The target is an EthD family reductase from Burkholderiaceae: MHRLIVLHPLPDDPSAFRRYYQEVHMPIAALTPGMLACRYQFDVKGFGSGPSNLVCVYEADFPDEDAMKKAFTTREGLAVLQDVANLPTRLHPQVFHFKVENYRPDGSLAIGCESRKGGA

We start from this 69-residue minibinder: DDDDDDDDSEETLEMIEMLEEFLEKLEKKIEDLRDDEGGDPDQIEILIWIYELQKEILEDMMEELEDDD

Backbone model:
């Protein structure tokens, strides 16, 4: 699985940004082809008592990197990038993508059912 | 019923043409904002960021067309 993550910095008017993002940007972003899932988070908090520098985090999951790259060669994917110009903010986002590595809390790898003690 | 022999290459070429048009419009918008007293420097910076991303996508698509799977 390959994940694209978008970090939106805190704008001058977070309420205006939230309204535009939810009402306009997300309907456009939801049309991105090839996604397994997408999600967005507001009310981003720092760990501890400090404020966050982010108003919103967006994530989109794809089967692999090629699926992600192909999505942004389409009219629908390019429309998402172009709509960034309409966000009510003075700062562009930071965009990252990476292969997702899964790790179990107990540190085990599922090889058949043996490491799970009885499987299903 | 049309000729679909190089369908992927035709789609890529159409997307390249579309993206070239978007880049032209975006470049003109950036120039207009720079020439206009009302141009917001922060907005210009965002548009440049978008322009560079889309240009990178275009270069990748042109490489695919040249390779012609």
């Amino acid at each position: 699985m390959h994940r694209l993550i978008v970090l939106h910095p805190l704008p001058d008017d977070p309420s205006a940004f939230r309204r535009y993002y939810q009402e306009v940007h997300m309907p456009i972003a939801a049309l991105t082809p090839g996604m397994l899932a997408c999600r967005y988070q507001f009310d981003v908090k720092g760990f501890g008592s400090g404020p966050s520098n982010l108003v919103c985090v967006y994530e989109a999951d794809f089967p692999d990197e090629d699926a992600m790259k192909k999505a942004f060669t389409t009219r629908e994917g390019l429309a998402v990038l172009q709509d960034v110009a309409n966000l009510p903010t003075r700062l562009h986002p930071q965009v990252f993508h990476f292969k997702v590595e899964n790790y179990r809390p107990d540190g085990s790898l599922a090889i058949g059912c043996e490491s799970r003690k009885g499987g299903a | 019923d049309d000729d679909d022999d190089d369908d992927d290459s035709e789609e890529t070429l159409e997307m390249i043409e579309m993206l070239e048009e978007f880049l032209e419009k975006l470049e003109k918008k950036i120039e207009d904002l720079r020439d206009d007293e009302g141009g917001d420097p922060d907005q210009i910076e965002i548009l440049i960021w978008i322009y560079e991303l889309q240009k990178e996508i275009l270069e990748d698509m042109m490489e695919e067309l040249e390779d012609d799977d």

Let's look at the site. The target offers a helical stretch carrying Phe72, Thr73, Leu78 and Val84, then a loop with Arg90 and His92, and a strand with Val95. The binder's first helix meets it through Met15, Met18, Leu19 and Phe22, and its second through Asp42, Gln43, Ile46, Trp49, Ile50, Ile57 and Met61. All the structures and binding effects we discuss are computed, not measured.

## Trial 1: Positions 22 and 46

Swapping in F22W+I46M is predicted to leave a far weaker binder than the start. The binder's Trp22 still rests against target Gln82, while its Met46 trades target Arg90 for Val84. Binder Asp40 gains a salt bridge to that arginine, but Gln43 loses its hydrogen bond to the target backbone. Both swaps stay hydrophobic, so shape may be the trouble.

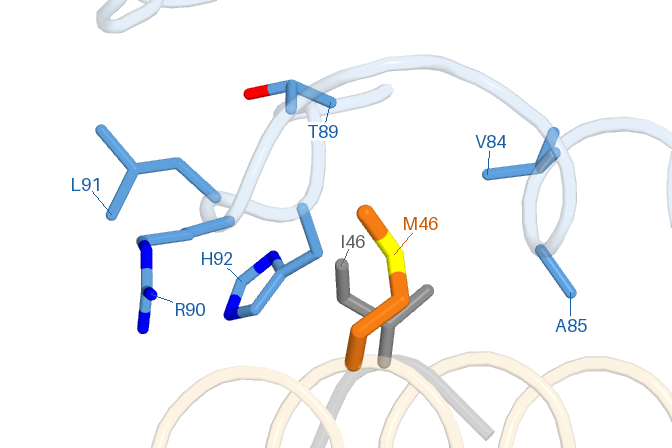
I46M near target Val84, Arg90 and His92, with the old side chain gray, the new one orange and target residues blue. Dashes in these pictures mark polar contacts in a single prediction; the description keeps to bonds found in a majority of the models.

## Trial 2: Positions 15 and 42

There is reason to expect that M15Y+D42E makes binding much weaker. Originally, binder Met15 touches target Thr74, and binder Asp42 pairs with target Arg90. The variant cannot be placed reliably, so we can only suspect that the bulkier ring or the longer acid fits poorly.

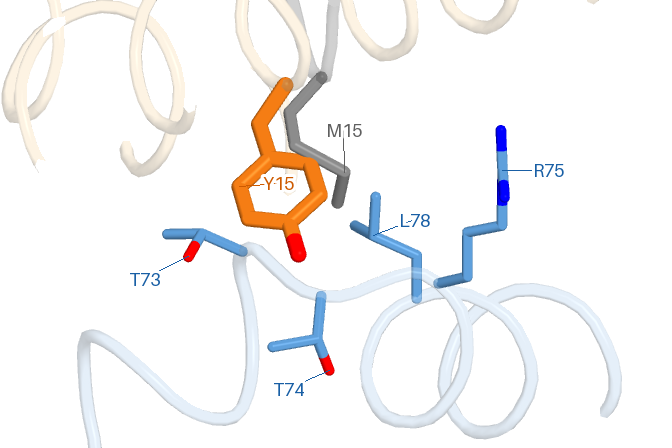
M15Y beside target Thr73, Thr74, Arg75 and Leu78.

## Trial 3: Positions 22 and 57

As modelled, F22L+I57V renders the binder far less sticky, with no dependable bound arrangement. Both swaps shrink contact residues: binder Phe22 lies against target Gln82, and binder Ile57 against target Phe72, Thr73 and Leu78. Lost packing is a plausible cause.

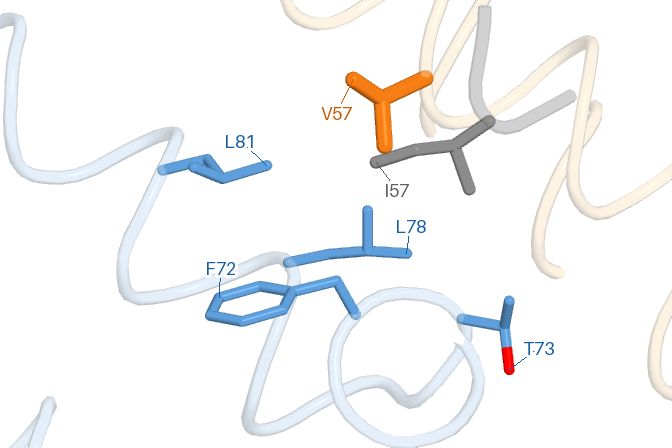
I57V, laid onto the earlier pose, with target Phe72, Thr73, Leu78 and Leu81.

## Trial 4: Positions 7 and 18

Against the running best, still our starting design, D7A+M18I is predicted to leave binding about unchanged. Binder position 7 has no lasting contact either way, and position 18 leaves target Arg75 to graze Thr73 and Leu78. A salt bridge forms between binder Glu11 and target Lys70 as the one to target Arg90 disappears, perhaps an even exchange. We keep neither swap.

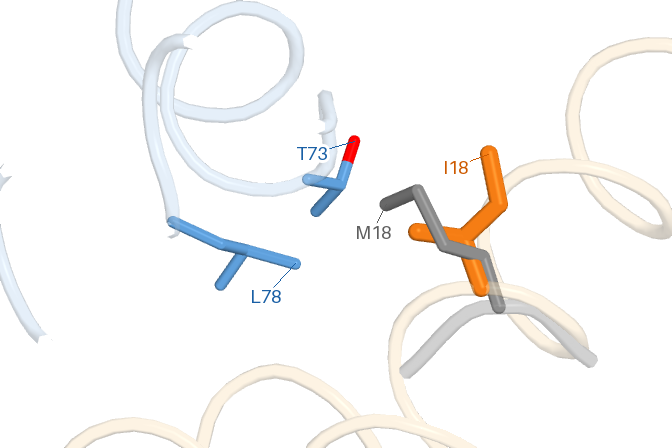
M18I near target Thr73 and Leu78, with the old binder laid onto the new pose.

## Trial 5: Positions 22 and 42

Under F22L+D42Y, the interface is expected to become far weaker. Tyrosine removes the charge facing target Arg90, and leucine again removes the ring beside target Gln82. Either could hurt, and there is no trustworthy pose to inspect.

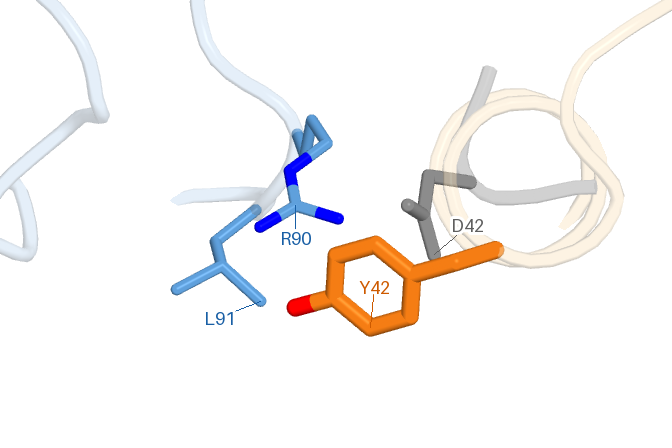
D42Y, laid onto the earlier pose, beside target Arg90 and Leu91.

## Trial 6: Positions 53 and 54

L53F+Q54A: a better binder, by prediction. On the binder's second helix, Leu53 has no steady partner, whereas Phe53 reaches target Leu81 and Val95. Its neighbour at 54 only brushes the target, before and after. The ring probably fills unused hydrophobic space, though the smaller alanine may help too. Both swaps enter the running best.

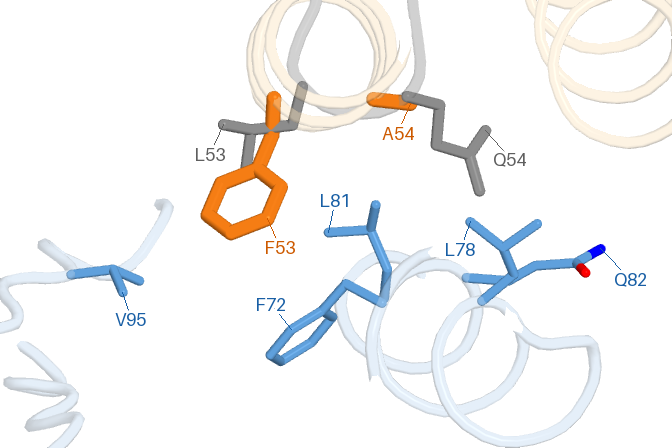
L53F+Q54A among target Phe72, Leu78, Leu81, Gln82 and Val95.

## Trial 7: Positions 42 and 46

Swapping in D42N+I46E is expected to leave a much weaker binder, and no convincing complex emerges. Binder Ile46 normally nestles among target Val84, Arg90, Leu91 and His92. Burying an acid there is probably costly, and asparagine at 42 cannot keep the salt bridge.

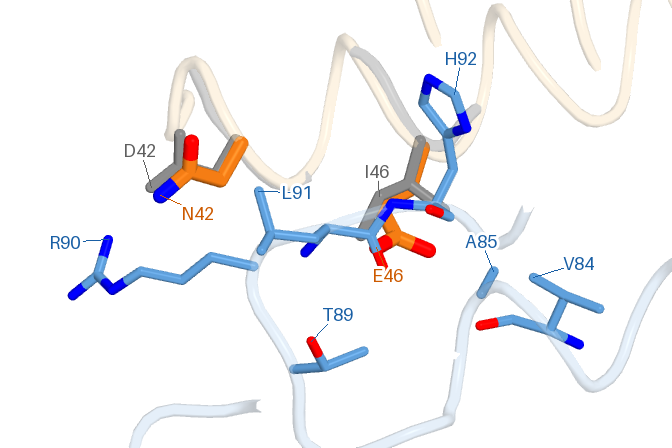
D42N+I46E, laid onto the earlier pose, near target Val84, Arg90, Leu91 and His92.

## Trial 8: Positions 15 and 18

There is reason to expect that M15Q+M18I makes binding stronger. Binder Gln15 keeps methionine's contact with target Thr73 and adds a hydrogen bond, as suits an amide beside a threonine. Binder Ile18 retains target Arg75 but gives up Thr74 and Leu78, while binder Phe22 gains target Leu81. The hydrogen bond is a tempting explanation, but the swaps arrive together, and we carry both forward.

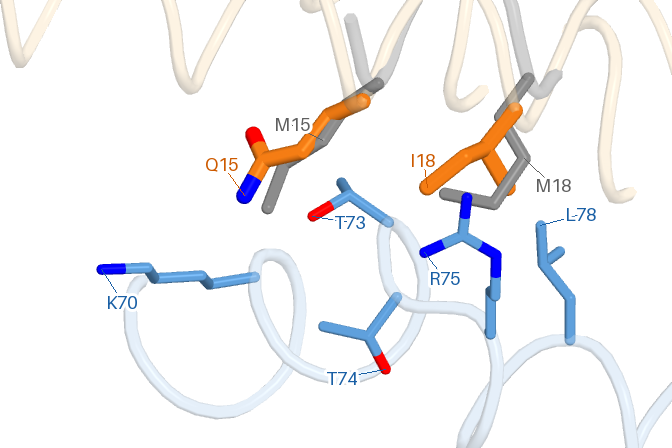
M15Q+M18I with target Thr73, Thr74, Arg75 and Leu78.

## Trial 9: Positions 19 and 46

In the prediction, L19F+I46R renders the binder less sticky. Binder position 19 adds target Thr73 to its contact with Leu78. Binder Arg46 hydrogen-bonds to the target backbone at Ala85, Leu87 and Thr89, but loses isoleucine's packing against Val84 and Arg90. The new bonds may not repay the cost of taking a charge out of water.

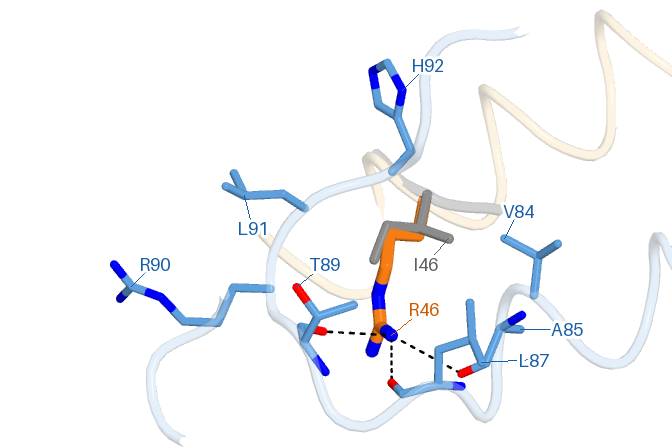
I46R with target Val84, Ala85, Leu87, Thr89 and Arg90.

## Trial 10: Positions 14 and 18

Against the running best, E14Q+I18D is predicted to give a poorer binder. Binder position 14 stays out of steady contact. You might expect the binder's Asp18 to pair with target Arg75, but it simply loses the contact isoleucine makes. Aspartate is also a poor helix former, which may contribute.

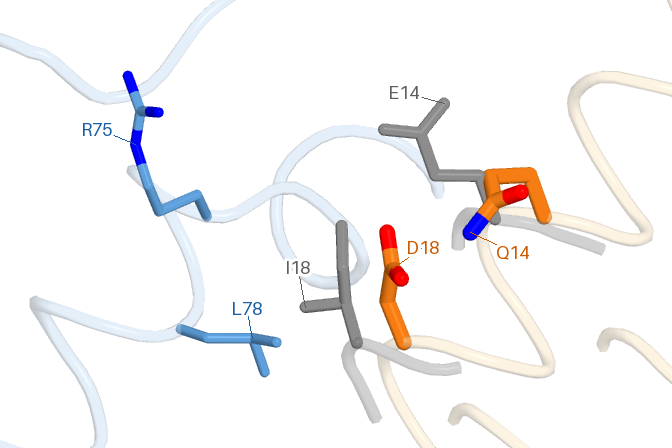
E14Q+I18D with target Arg75 and Leu78.

## Trial 11: Positions 49 and 61

Under W49L+M61Q, the modelled interface becomes far weaker. Binder Trp49 spans target Leu81, His92, Pro93 and Val95, while leucine reaches only His92. Binder position 61 keeps touching target Thr73, so suspicion falls mainly on the missing ring.

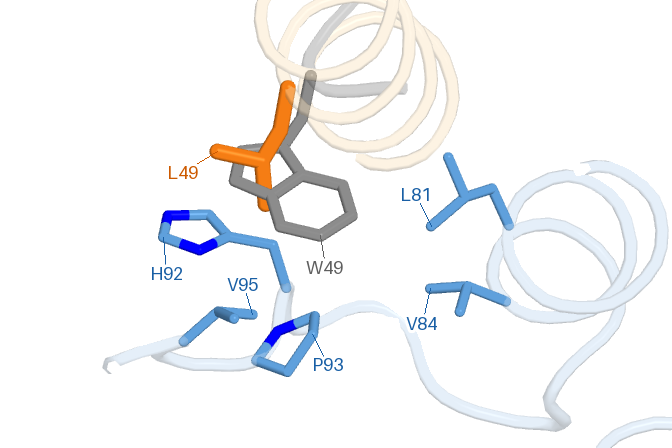
W49L with target Leu81, His92, Pro93 and Val95.

## Trial 12: Positions 15 and 47

Q15I+L47K: a far worse binder, as computed. Binder Ile15 loses both the hydrogen bond and the packing with target Thr73, while position 47 still only skims target Ala85. The binder's Ile18, Leu19 and Phe22 also shed contacts, suggesting that the first helix loosens.

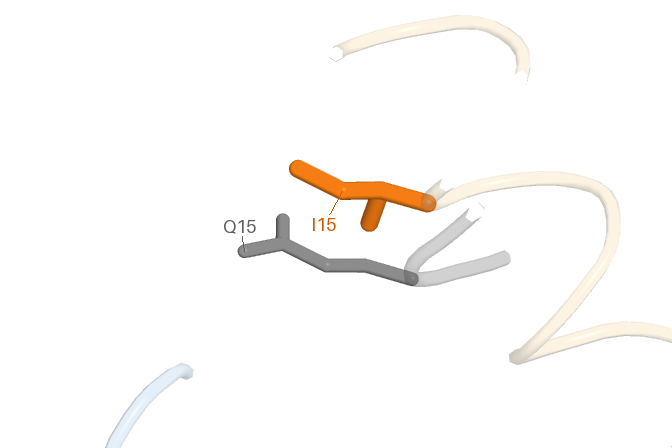
Q15I, with the old binder laid onto the new pose and no target residue near enough to draw.

## Trial 13: Positions 42 and 49

Swapping in D42Q+W49Q is predicted to leave a far weaker binder. Binder Gln42 touches target Arg90 without a salt bridge, and binder Gln49 keeps only target His92. A charge pair and a broad hydrophobic contact vanish together, so we cannot divide the blame.

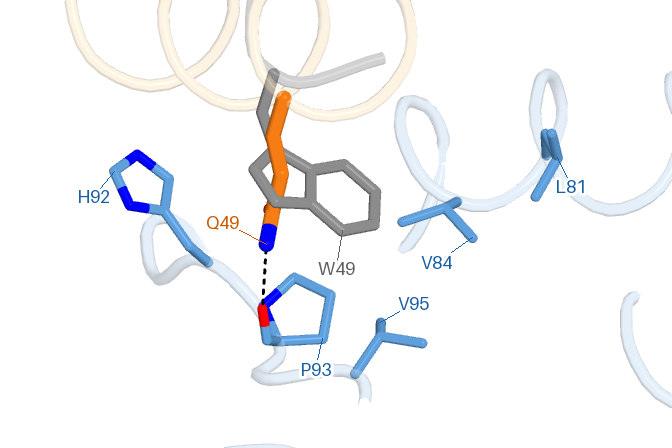
W49Q with target Leu81, His92, Pro93 and Val95.

## Trial 14: Positions 58 and 64

There is reason to expect that L58Y+E64K strengthens binding. Binder Glu64 has no stable partner, but lysine forms a salt bridge with target Asp66, plausibly turning repulsion into attraction. Binder position 58 makes no steady contact in either form, though an indirect effect is possible. Elsewhere, binder Glu11 pairs with target Lys70, and binder Phe53 gains target Phe72. Both swaps join the running best.

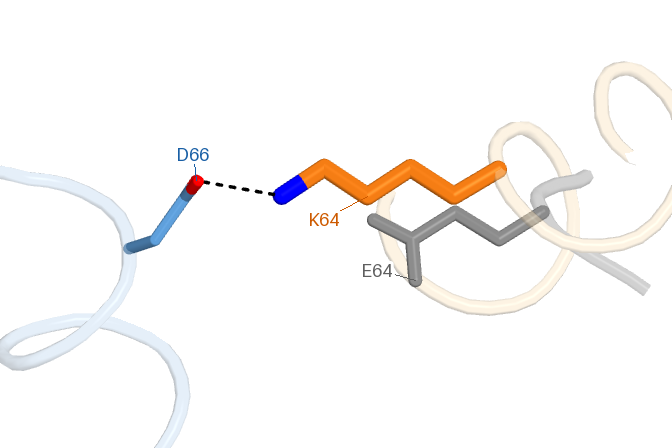
E64K beside target Asp66.

## Trial 15: Positions 4 and 68

As modelled, D4E+D68L renders the binder about as sticky as before. These residues sit near the binder's two ends and do not engage the target, before or after. Binder Asp60 stops packing against target Lys69, at no evident cost. The running best stands.

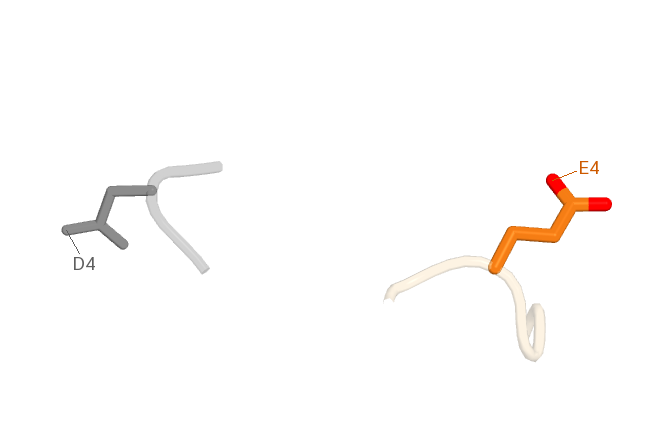
D4E, with the old binder laid onto the new pose and no target residue within drawing range.

## Trial 16: Positions 43 and 49

Against the running best, Q43K+W49F is predicted to leave binding much the same. Binder Lys43 forfeits the hydrogen bond to the backbone of target Ala85. Binder Phe49 loses target Leu81, Val84 and the hydrogen bond to His92, yet still covers His92, Pro93 and Val95, which may be enough. Neither swap is kept.

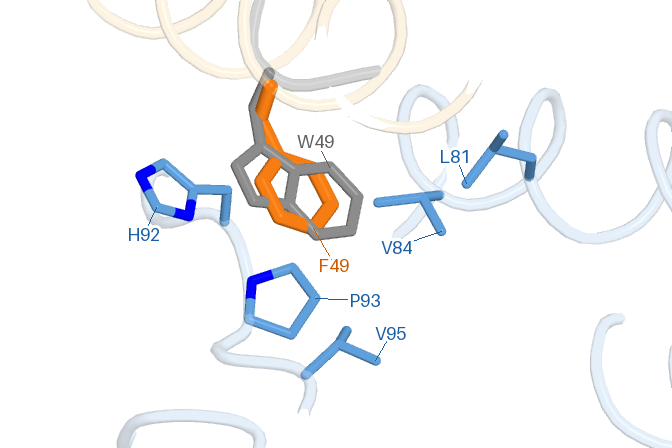
W49F with target Leu81, Val84, His92, Pro93 and Val95.

## Trial 17: Positions 32 and 49

Under D32A+W49F, the interface is expected to become neither stronger nor weaker. Position 32, on the binder's first helix, has no lasting target contact as either residue. Phenylalanine again holds the same part of tryptophan's footprint, and we stay with the running best.

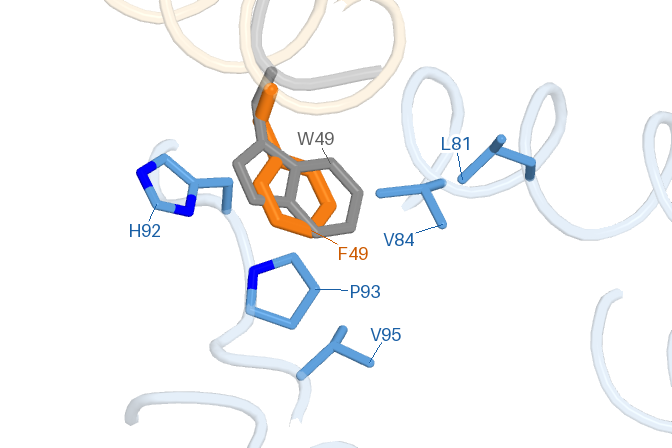
W49F beside target His92, Pro93 and Val95.

## Trial 18: Positions 49 and 68

W49F+D68L: essentially no change in predicted binding. Binder position 68 remains unengaged, and the smaller ring again lies against target His92, Pro93 and Val95. This suggests that tryptophan's hydrogen bond is dispensable. The swaps are not carried forward.

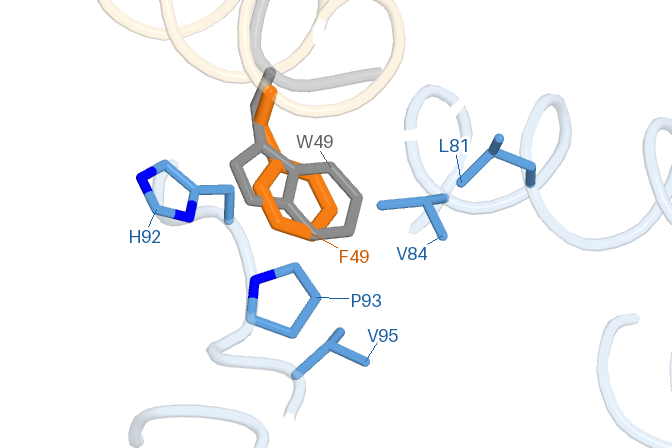
W49F near target Val84, His92, Pro93 and Val95.

## What this target wants

The best design overall comes from trial 14. It carries M15Q+M18I+L53F+Q54A+L58Y+E64K and is predicted to bind far better than the start: DDDDDDDDSEETLEQIEILEEFLEKLEKKIEDLRDDEGGDPDQIEILIWIYEFAKEIYEDMMEKLEDDD

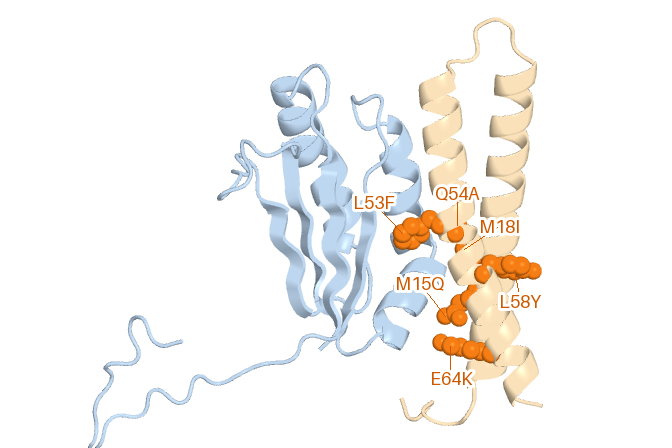
The final complex, with the target pale blue, the binder pale orange and side chains that differ from the start as orange spheres.

The predictions favor a hydrophobic stripe along the binder's second helix: isoleucine at 46, tryptophan or phenylalanine at 49, and phenylalanine at 53, alongside the retained Ile50 and Ile57. On the first helix, Ile18, Leu19 and Phe22 extend the packing.

Around that core, they favor matched polar partners: binder Gln15 for target Thr73, and binder Lys64 for target Asp66. Binder Asp42 beside target Arg90 also looks worth keeping, although it is only ever replaced alongside another swap, and the final model shows packing there without the salt bridge.

They disfavor designs with a charge or methionine at binder position 46, leucine or glutamine at 49, aspartate at 18, tyrosine or isoleucine at 15, or a resized side chain at 22 or 57. Because every trial changes two residues, each of these preferences remains an inference.